Our starting design is a helical minibinder of 91 residues, sitting with its third and fourth helices against the target, a DUF4258 domain-containing protein from Acidiferrobacter sp. SPIII_3.

The target's sequence: MDCSEVKFSGHAVQRMFERDIPKAAIMAIINNGEIIQHYPSGVSVLILGFAGNRPLHVVVARLPEGGTCLVVTTYVPDPQIWSDDYRSRRTP

The starting binder's sequence: SSELKEERKALKQIKALVRRLMRAKSDEAKQEIIKEIRKIIEKNKDSEEWEDLAEALEEVEDGEKEAPIAFLAMVEKFLPEVEEELEEEQQ

Predicted structure:
């Protein structure tokens, strides 16, 4: 995802702290990760990436100011919810 | 479940309201829309996902510049999760 600047919402910063997700991992995932969902308005995407062996999901919005991206939230995908490759939600 | 149907309805209402908020021209119009969103969230706050929306709404209420976009993104993350659960219940 091409971002000339990356900002973090207060919510995202709190979740990064609680979940021990370093900013450097988020930056690497934005640059090199795989977009696995486009949300309906076209404003935001879900990106899959890895910090070592640790899978991470990052929700990123594109701000209207062009080139600026906003990290909205991040989490470790729960294996009870997500497929083995972390790209799809499991069917119960 | 009827709870999931109510959650979907609430999230659709909130999504429409936040889009109106982002178009609003006056502080008074913005505050009225924010109050309506808060009212809906307060009726539904009994899960981690609803608590996350309430936290994101606090940033909107505090006037943080990018907060409405972040809030919309949170709603758009949550709504399809509820819709998928409803679809699976109906199969």
């Amino acid at each position: 995802m091409d971002c000339s600047e990356v900002k973090f919402s207060g919510h995202a910063v709190q979740r990064m702290f609680e979940r021990d997700i370093p900013k450097a991992a988020i930056m690497a995932i934005i640059n090199n990760g795989e977009i696995i969902q486009h949300y309906p308005s076209g404003v935001s995407v879900l990106i899959l990436g890895f910090a070592g062996n640790r899978p991470l999901h990052v929700v990123v919005a594109r701000l209207p100011e062009g080139g600026t991206c906003l990290v909205v939230t991040t989490y470790v995908p729960d294996p009870q919810i997500w497929s083995d490759d972390y790209r799809s939600r499991r069917t119960p | 479940s009827s709870e999931l149907k109510e959650e979907r309805k609430a999230l659709k209402q909130i999504k429409a309201l936040v889009r109106r908020l982002m178009r609003a021209k006056s502080d008074e119009a913005k505050q009225e829309i924010i109050k309506e969103i808060r009212k809906i969230i307060e009726k539904n706050k009994d899960s981690e996902e609803w608590e996350d929306l309430a936290e994101a709404l606090e940033e909107v209420e505090d006037g943080e510049k990018e907060a409405p976009i972040a809030f919309l993104a949170m709603v758009e993350k949550f709504l399809p999760e509820v819709e998928e659960e409803l679809e699976e219940e109906q199969q």

Helix 3 of the binder presents acidic side chains to a target helix bearing G10, H11, R15 and R19. Helix 4 lies across the target's strands, around V72, and reaches the loops holding its L63, S41 and R89. All the structures are computer models, and every effect on binding is predicted from them, with nothing measured. Each mutant is built on the best design so far, the incumbent, and compared with it. Mutations always refer to binder residues.

We begin on helix 4 with E81→R/E85→F. E81 forms a salt bridge with the target's R89, which E85 only grazes. Following these mutations, predicted binding is reduced. The new arginine just brushes the target's I81 and R89, the phenylalanine finds no lasting partner, and the binder's K77 leaves the target's Y39. Replacing two acids near an arginine, one with a like charge, probably costs electrostatic attraction.

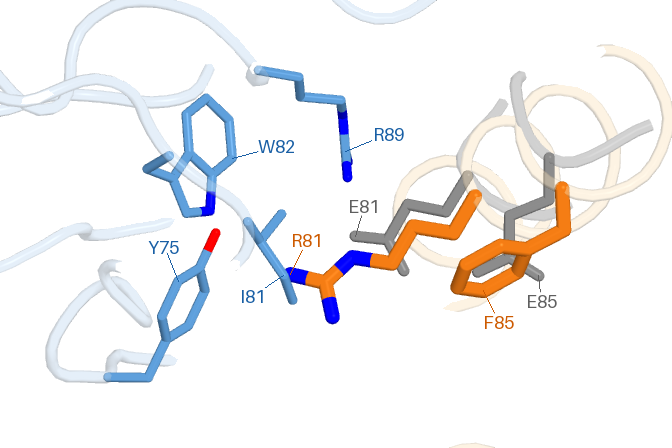
E81→R/E85→F near the target's Y75, I81, W82 and R89, with old side chains in gray, new ones in orange and target residues in blue. Throughout, dashed lines are the polar contacts of just the one model drawn; a bond that most other predictions lack is treated as absent in the text.

Now take A70→E/E81→W. A70 rests on the target's V72, and E81 pairs with its R89. Here the model expects binding to fall sharply. The glutamate hydrogen-bonds to the target's S9 instead of touching V72, and the tryptophan lies against R89 with no salt bridge. The binder's E59 also loses hold of the target's G10 and H11. A charged group may fit poorly where alanine met valine, though either mutation could be responsible.

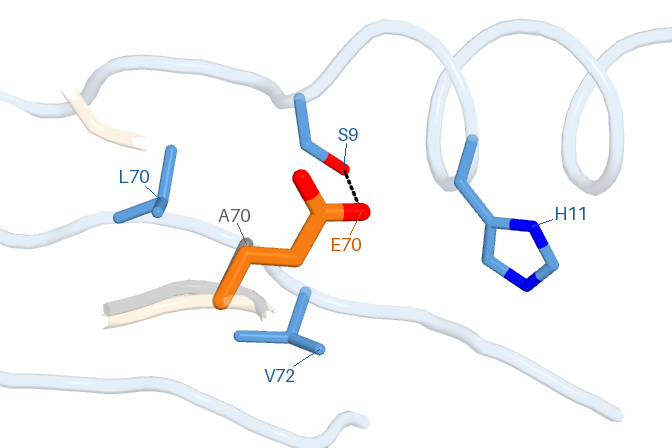
A70→E with the target's S9, H11, L70 and V72.

In I69→Y/E88→D, the original isoleucine sits against the target's L63 and P64, and the glutamate against its P92. The pair appears inconsequential for predicted binding. Both replacements keep the same partners, suggesting that an aromatic ring can cover this nonpolar loop about as well as isoleucine.

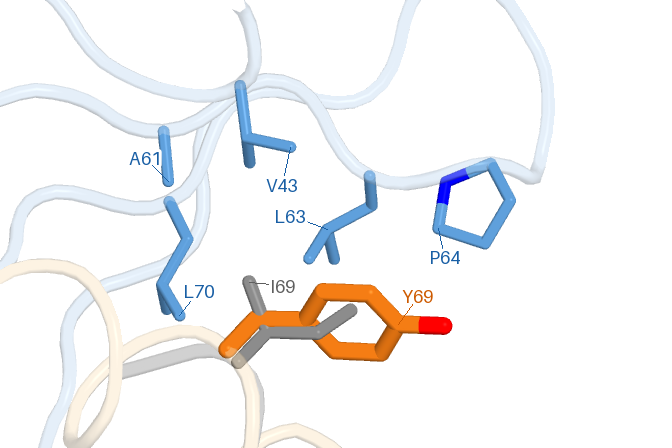
I69→Y with the target's V43, A61, L63, P64 and L70.

Next comes S2→L/E66→Y. S2, on helix 1, has no regular contact with the target, while E66 forms a salt bridge with the target's K7 and leans on its L63 and L70. Predicted binding after these mutations: unchanged, tentatively. The leucine stays clear of the interface. The tyrosine lies against the target's K7, L63 and E65 and hydrogen-bonds to that glutamate, perhaps making up for the salt bridge.

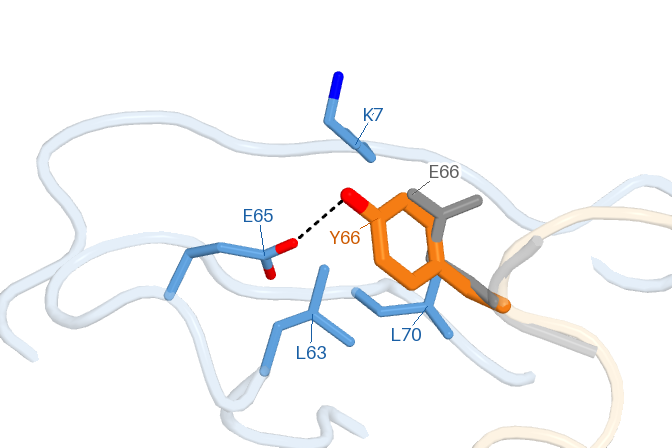
E66→Y with the target's K7, L63, E65 and L70.

Consider M74→R/E88→T. M74 nestles against the target's H11, V72 and T73, and E88 touches its P92. In this mutant, the modelled association is much weaker than in the incumbent. The arginine stays on V72 and gains a hydrogen bond to T73, but leaves H11; the threonine touches the target's T91 and P92. Partly burying a charge in place of methionine is the likelier cost, and a hydrogen bond need not repay it.

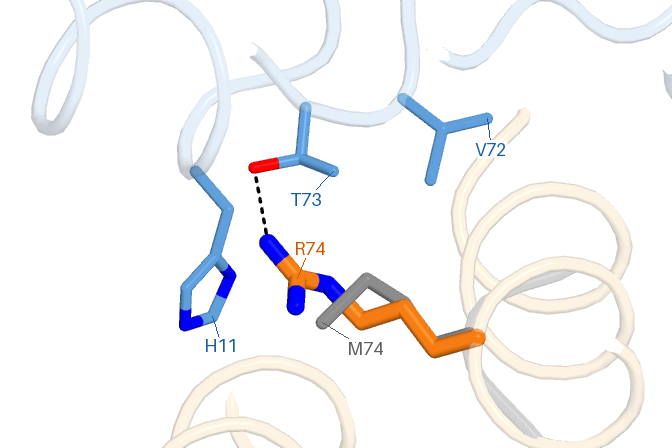
M74→R with the target's H11, V72 and T73.

With A56→H/E88→I, we change a helix 3 alanine that has no consistent target contact, along with the glutamate beside the target's P92. Carrying these mutations, the binder is predicted to attach more firmly. The histidine reaches the target's H11 and V72 and hydrogen-bonds to the backbone of V72, while the isoleucine remains on P92. The binder's E59 gains a hydrogen bond to the target's G10 backbone, although some packing nearby is lost. Filling unused space with a ring that can also hydrogen-bond is a plausible explanation, but the two mutations are not separated. This mutant becomes the incumbent.

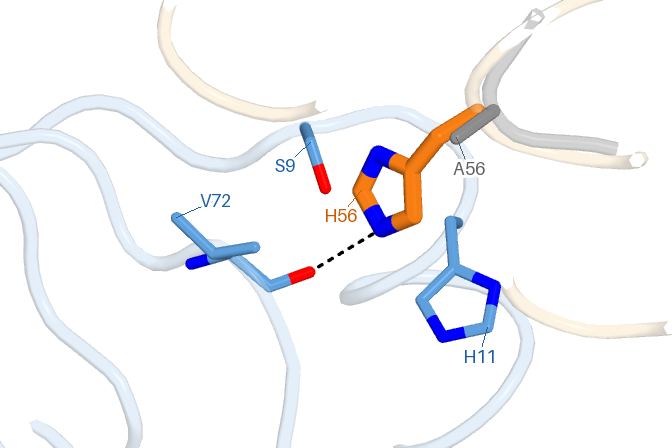
A56→H with the target's S9, H11 and V72.

On to E76→I/E84→W. E76 lies against the target's P40 and S41, hydrogen-bonding to both the side chain and backbone of the serine, and E84 forms a salt bridge with its R89. Following these mutations, predicted binding is greatly reduced. The model cannot place the binder reliably, so there are no new contacts to read. Isoleucine's side chain cannot make the hydrogen bonds to S41, which may matter, but the tryptophan could contribute too.

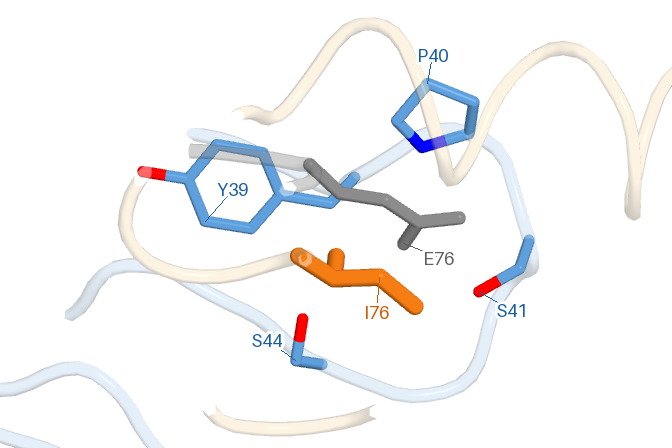
E76→I, laid onto the earlier design's pose, with the target's Y39, P40, S41 and S44.

V75→T/P80→T changes two helix 4 residues, neither in sustained contact with the target. For this pair, the model expects binding to rise. The threonine at 80 now touches the target's Y39, the one at 75 still has no partner, and the binder's K77 regains an earlier contact with the target's T73. Proline lacks the backbone NH that a helix uses for hydrogen bonding, so replacing it may also steady helix 4, though we cannot apportion the gain. Both threonines join H56 and I88 in the incumbent.

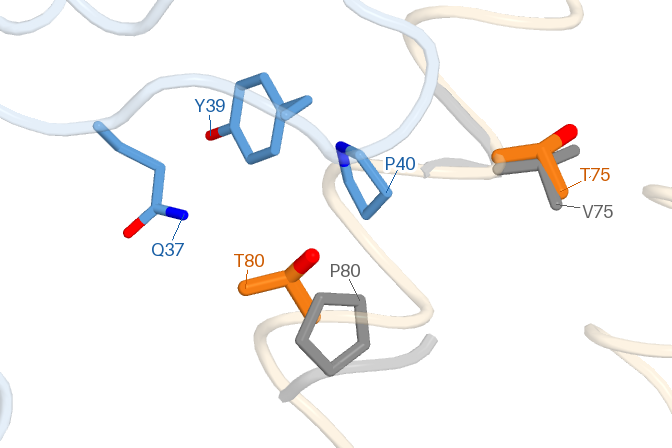
V75→T/P80→T with the target's Q37, Y39 and P40.

Back on helix 3, we have E55→Y/E59→I. E55 hydrogen-bonds to the target's H11 and pairs with its R15, while E59 hydrogen-bonds to the backbone of its G10 and H11. These mutations appear highly detrimental to predicted binding. The tyrosine lies on the target's H11 and Q14, and the isoleucine on G10 and H11, but those polar bonds are gone, and the binder's H56 loses the target's V72. Carboxylates suit the exposed backbone NH groups at the start of a helix, and packing alone seems a poor substitute.

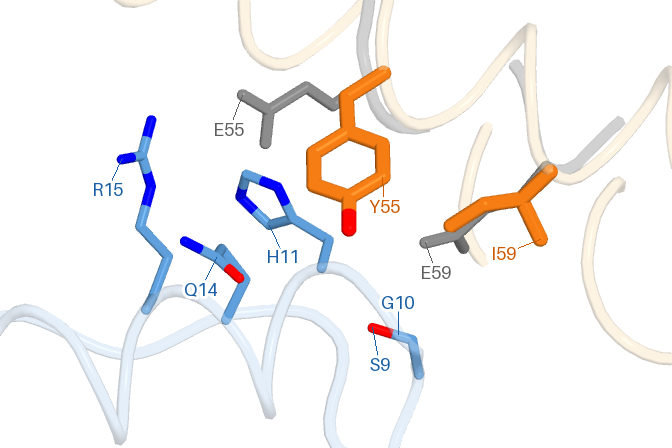
E55→Y/E59→I with the target's S9, G10, H11, Q14 and R15.

E55→D/E81→Q again changes the glutamate that engages the target's H11 and R15, together with one that, in this incumbent, simply rests on its R89. Predicted binding after these mutations: about the same. The aspartate keeps both the hydrogen bond and the salt bridge, and the glutamine stays against R89. A shorter acid seems sufficient at 55, and the charge at 81 looks dispensable here.

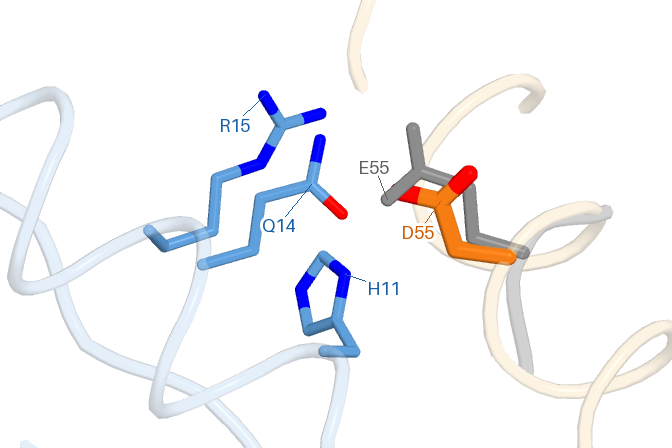
E55→D with the target's H11, Q14 and R15.

In A73→K/E81→D, the starting points are an alanine against the target's V72 and the glutamate against its R89. The computed association is far weaker in this mutant than in the incumbent, and no trustworthy binding pose emerges. Since 81 has just accepted glutamine, suspicion falls mainly on the long, charged lysine at a close nonpolar contact, although aspartate is not cleared.

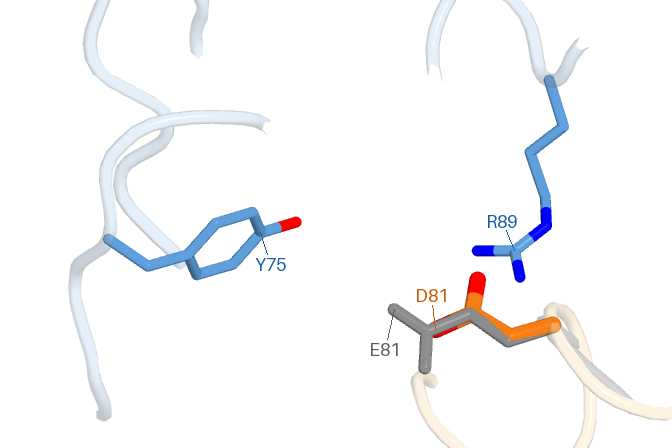
E81→D, laid onto the earlier design's pose, with the target's Y75 and R89.

Now E66→L/A73→V, where E66 currently touches the target's L63 and A73 its V72. Carrying these mutations, the binder is expected to attach less firmly. The leucine reaches the target's K7, L63 and L70, and the valine its S44 and V72. Yet the binder's H56 loses its backbone hydrogen bond, and its I69 and E76 leave the target's P64 and Y39, respectively. Extra bulk at 73 may be wedging the surfaces apart.

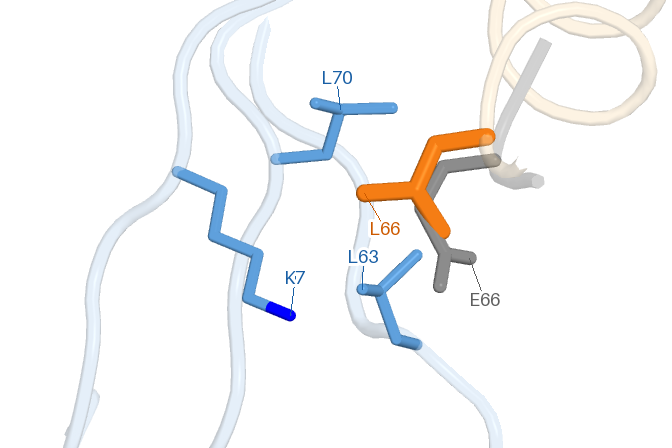
E66→L with the target's K7, L63 and L70.

Take D52→S/E84→D. D52, on helix 3, touches the target's H11 and forms a salt bridge with its R15, while E84 now lies against its R89. Following these mutations, predicted binding is essentially unaltered. The serine hydrogen-bonds to R15, and the shorter acid at 84 scarcely reaches R89. A neutral partner for R15 may suffice because the binder's E55 still supplies a negative charge.

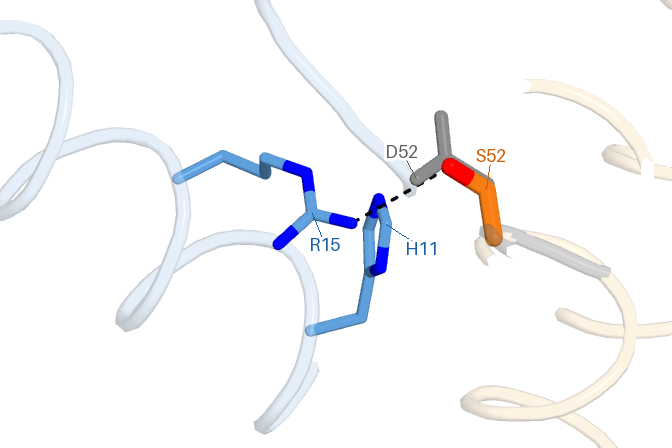
D52→S with the target's H11 and R15.

E66→F/A73→L returns to the residues facing the target's L63 and V72, respectively. For this mutant, the model expects binding to fall steeply. The phenylalanine touches the target's K7, L63 and L70, and the leucine stays on V72. New hydrogen bonds form elsewhere, but the binder's H56 comes away from V72 and its I69 from the target's P64. Tyrosine was tolerated at 66 earlier, so crowding at 73 is again the more plausible cause.

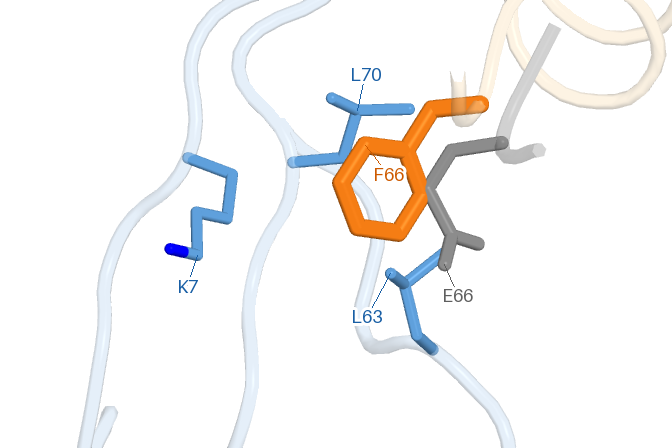
E66→F with the target's K7, L63 and L70.

In E64→V/I88→A, E64 is a loop residue with no persistent target contact, and I88 lies on the target's T91 and P92. The pair appears to make no real difference to predicted binding. The valine remains out of contact, and the alanine still touches both target residues, so a large side chain seems unnecessary at 88.

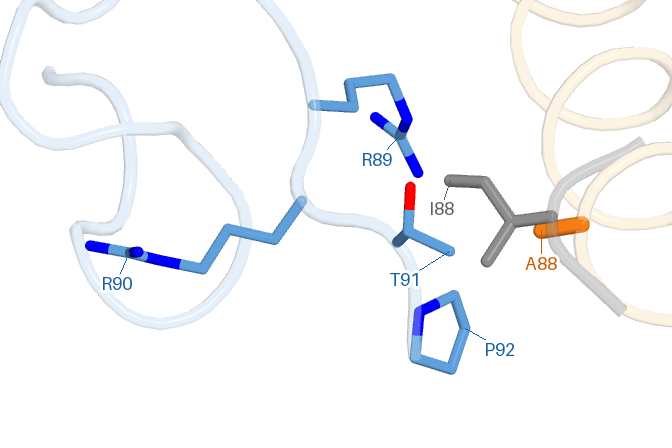
I88→A with the target's R89, R90, T91 and P92.

E28→K/I88→A makes the same change beside the target's T91 and P92, and reverses a helix 2 charge outside the interface. Predicted binding after these mutations: unchanged, tentatively. The lysine finds no partner, and the alanine keeps only P92. This tolerance at 88 suggests that H56 supplied most of the earlier gain from A56→H/E88→I.

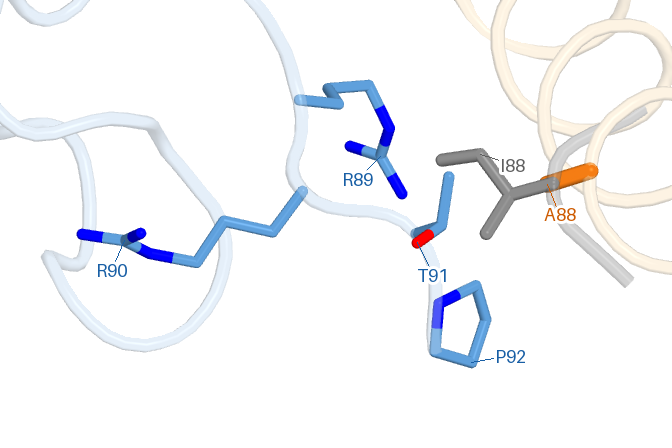
I88→A beside the target's R89, R90, T91 and P92.

With E59→K/A73→P, we replace the glutamate that hydrogen-bonds to the target's G10 and H11 backbone and the alanine on its V72. In this mutant, the modelled association is much weaker than in the incumbent. The lysine touches G10 without those hydrogen bonds. The proline still meets V72, but the binder's H56 no longer does. Either mutation could explain it, since lysine's side chain cannot accept backbone hydrogen bonds and proline may distort helix 4.

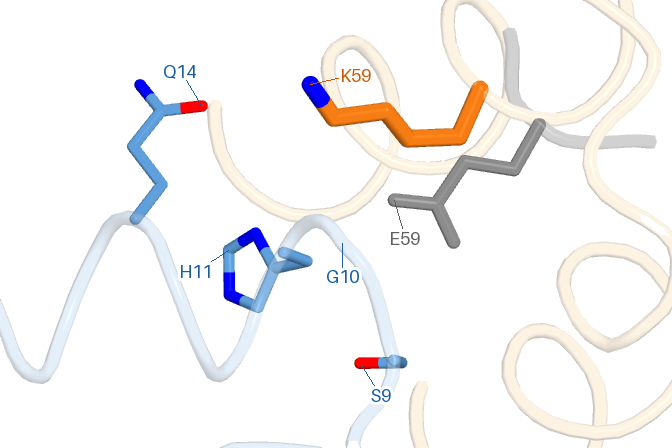
E59→K with the target's S9, G10, H11 and Q14.

Then there is D52→N/I69→K. D52 touches the target's H11 and pairs with its R15, and I69 covers its L63 and P64. Carrying these mutations, the binder is predicted to hold on less firmly. The asparagine keeps H11 and hydrogen-bonds to R15, the lysine keeps the isoleucine's partners, and the binder's E76 slips off the target's Y39. Because serine was tolerated at 52, a charge against the nonpolar loop is the stronger suspect.

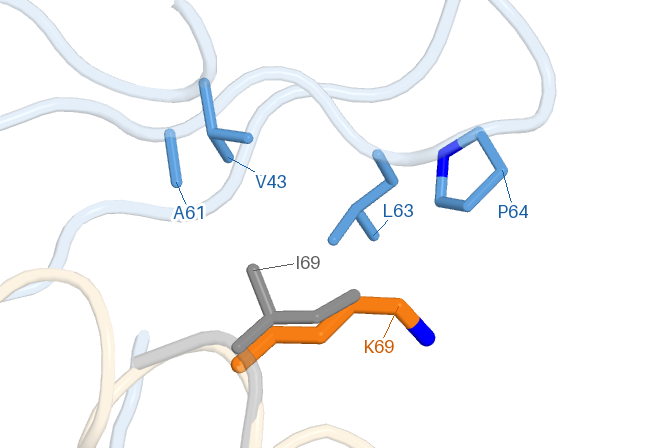
I69→K with the target's V43, A61, L63 and P64.

In E84→Y/I88→V, E84 starts against the target's R89, and I88 against its T91 and P92. Following these mutations, predicted binding is effectively unaltered. The tyrosine stays on R89 and hydrogen-bonds to the backbone of the target's R89 and R90, while the valine keeps P92. The added bonds bring no evident gain, perhaps because this tail of the target is flexible.

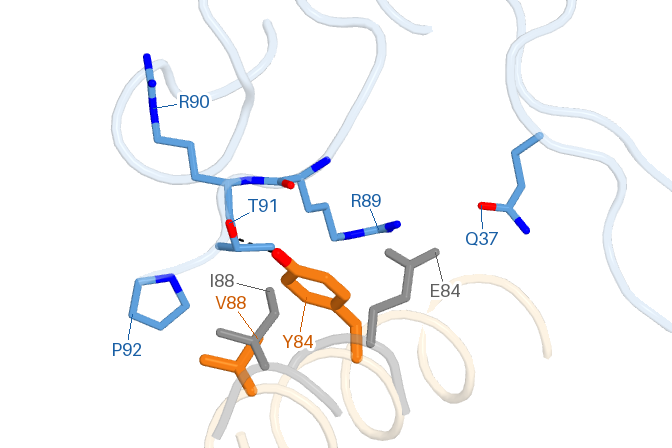
E84→Y/I88→V with the target's Q37, R89, R90, T91 and P92.

The best design overall is therefore the incumbent carrying A56→H/V75→T/P80→T/E88→I. It is predicted to bind far better than the starting design, and its interface is modelled with confidence.

Its sequence: SSELKEERKALKQIKALVRRLMRAKSDEAKQEIIKEIRKIIEKNKDSEEWEDLAEHLEEVEDGEKEAPIAFLAMTEKFLTEVEEELEIEQQ

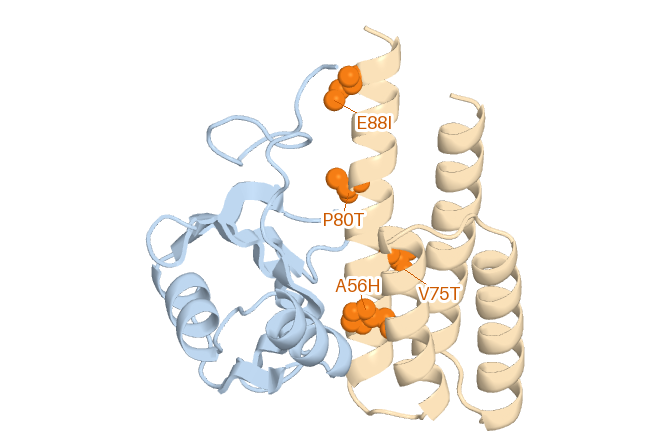
The whole final complex, with the target in pale blue, the binder in pale orange and the side chains that differ from the start as orange spheres.

So what does this target want? Remembering that mutations came in pairs, the predictions favor a close fit around the target's V72: histidine at binder position 56 to reach its backbone, alanines at 70 and 73, and methionine at 74. Every mutant replacing one of those alanines or the methionine is predicted to bind worse.

Around that centre, they favor glutamate at binder position 59 for the target's G10 and H11 backbone, an acid at 55 and a polar residue at 52 for its R15, and glutamate at 76 for its S41. On the binder, position 69 suits a nonpolar or aromatic side chain against the target's L63 and P64, and threonine at 80, introduced alongside threonine at 75, meets the target's Y39. Binder positions 66, 84 and 88 appear more forgiving.

The predictions argue against bulk or proline at binder position 73, charges at 69, 70 and 74, and removing the hydrogen-bond acceptors at 59 and 76. They also disfavor turning the acidic face opposite the target's R89 positive.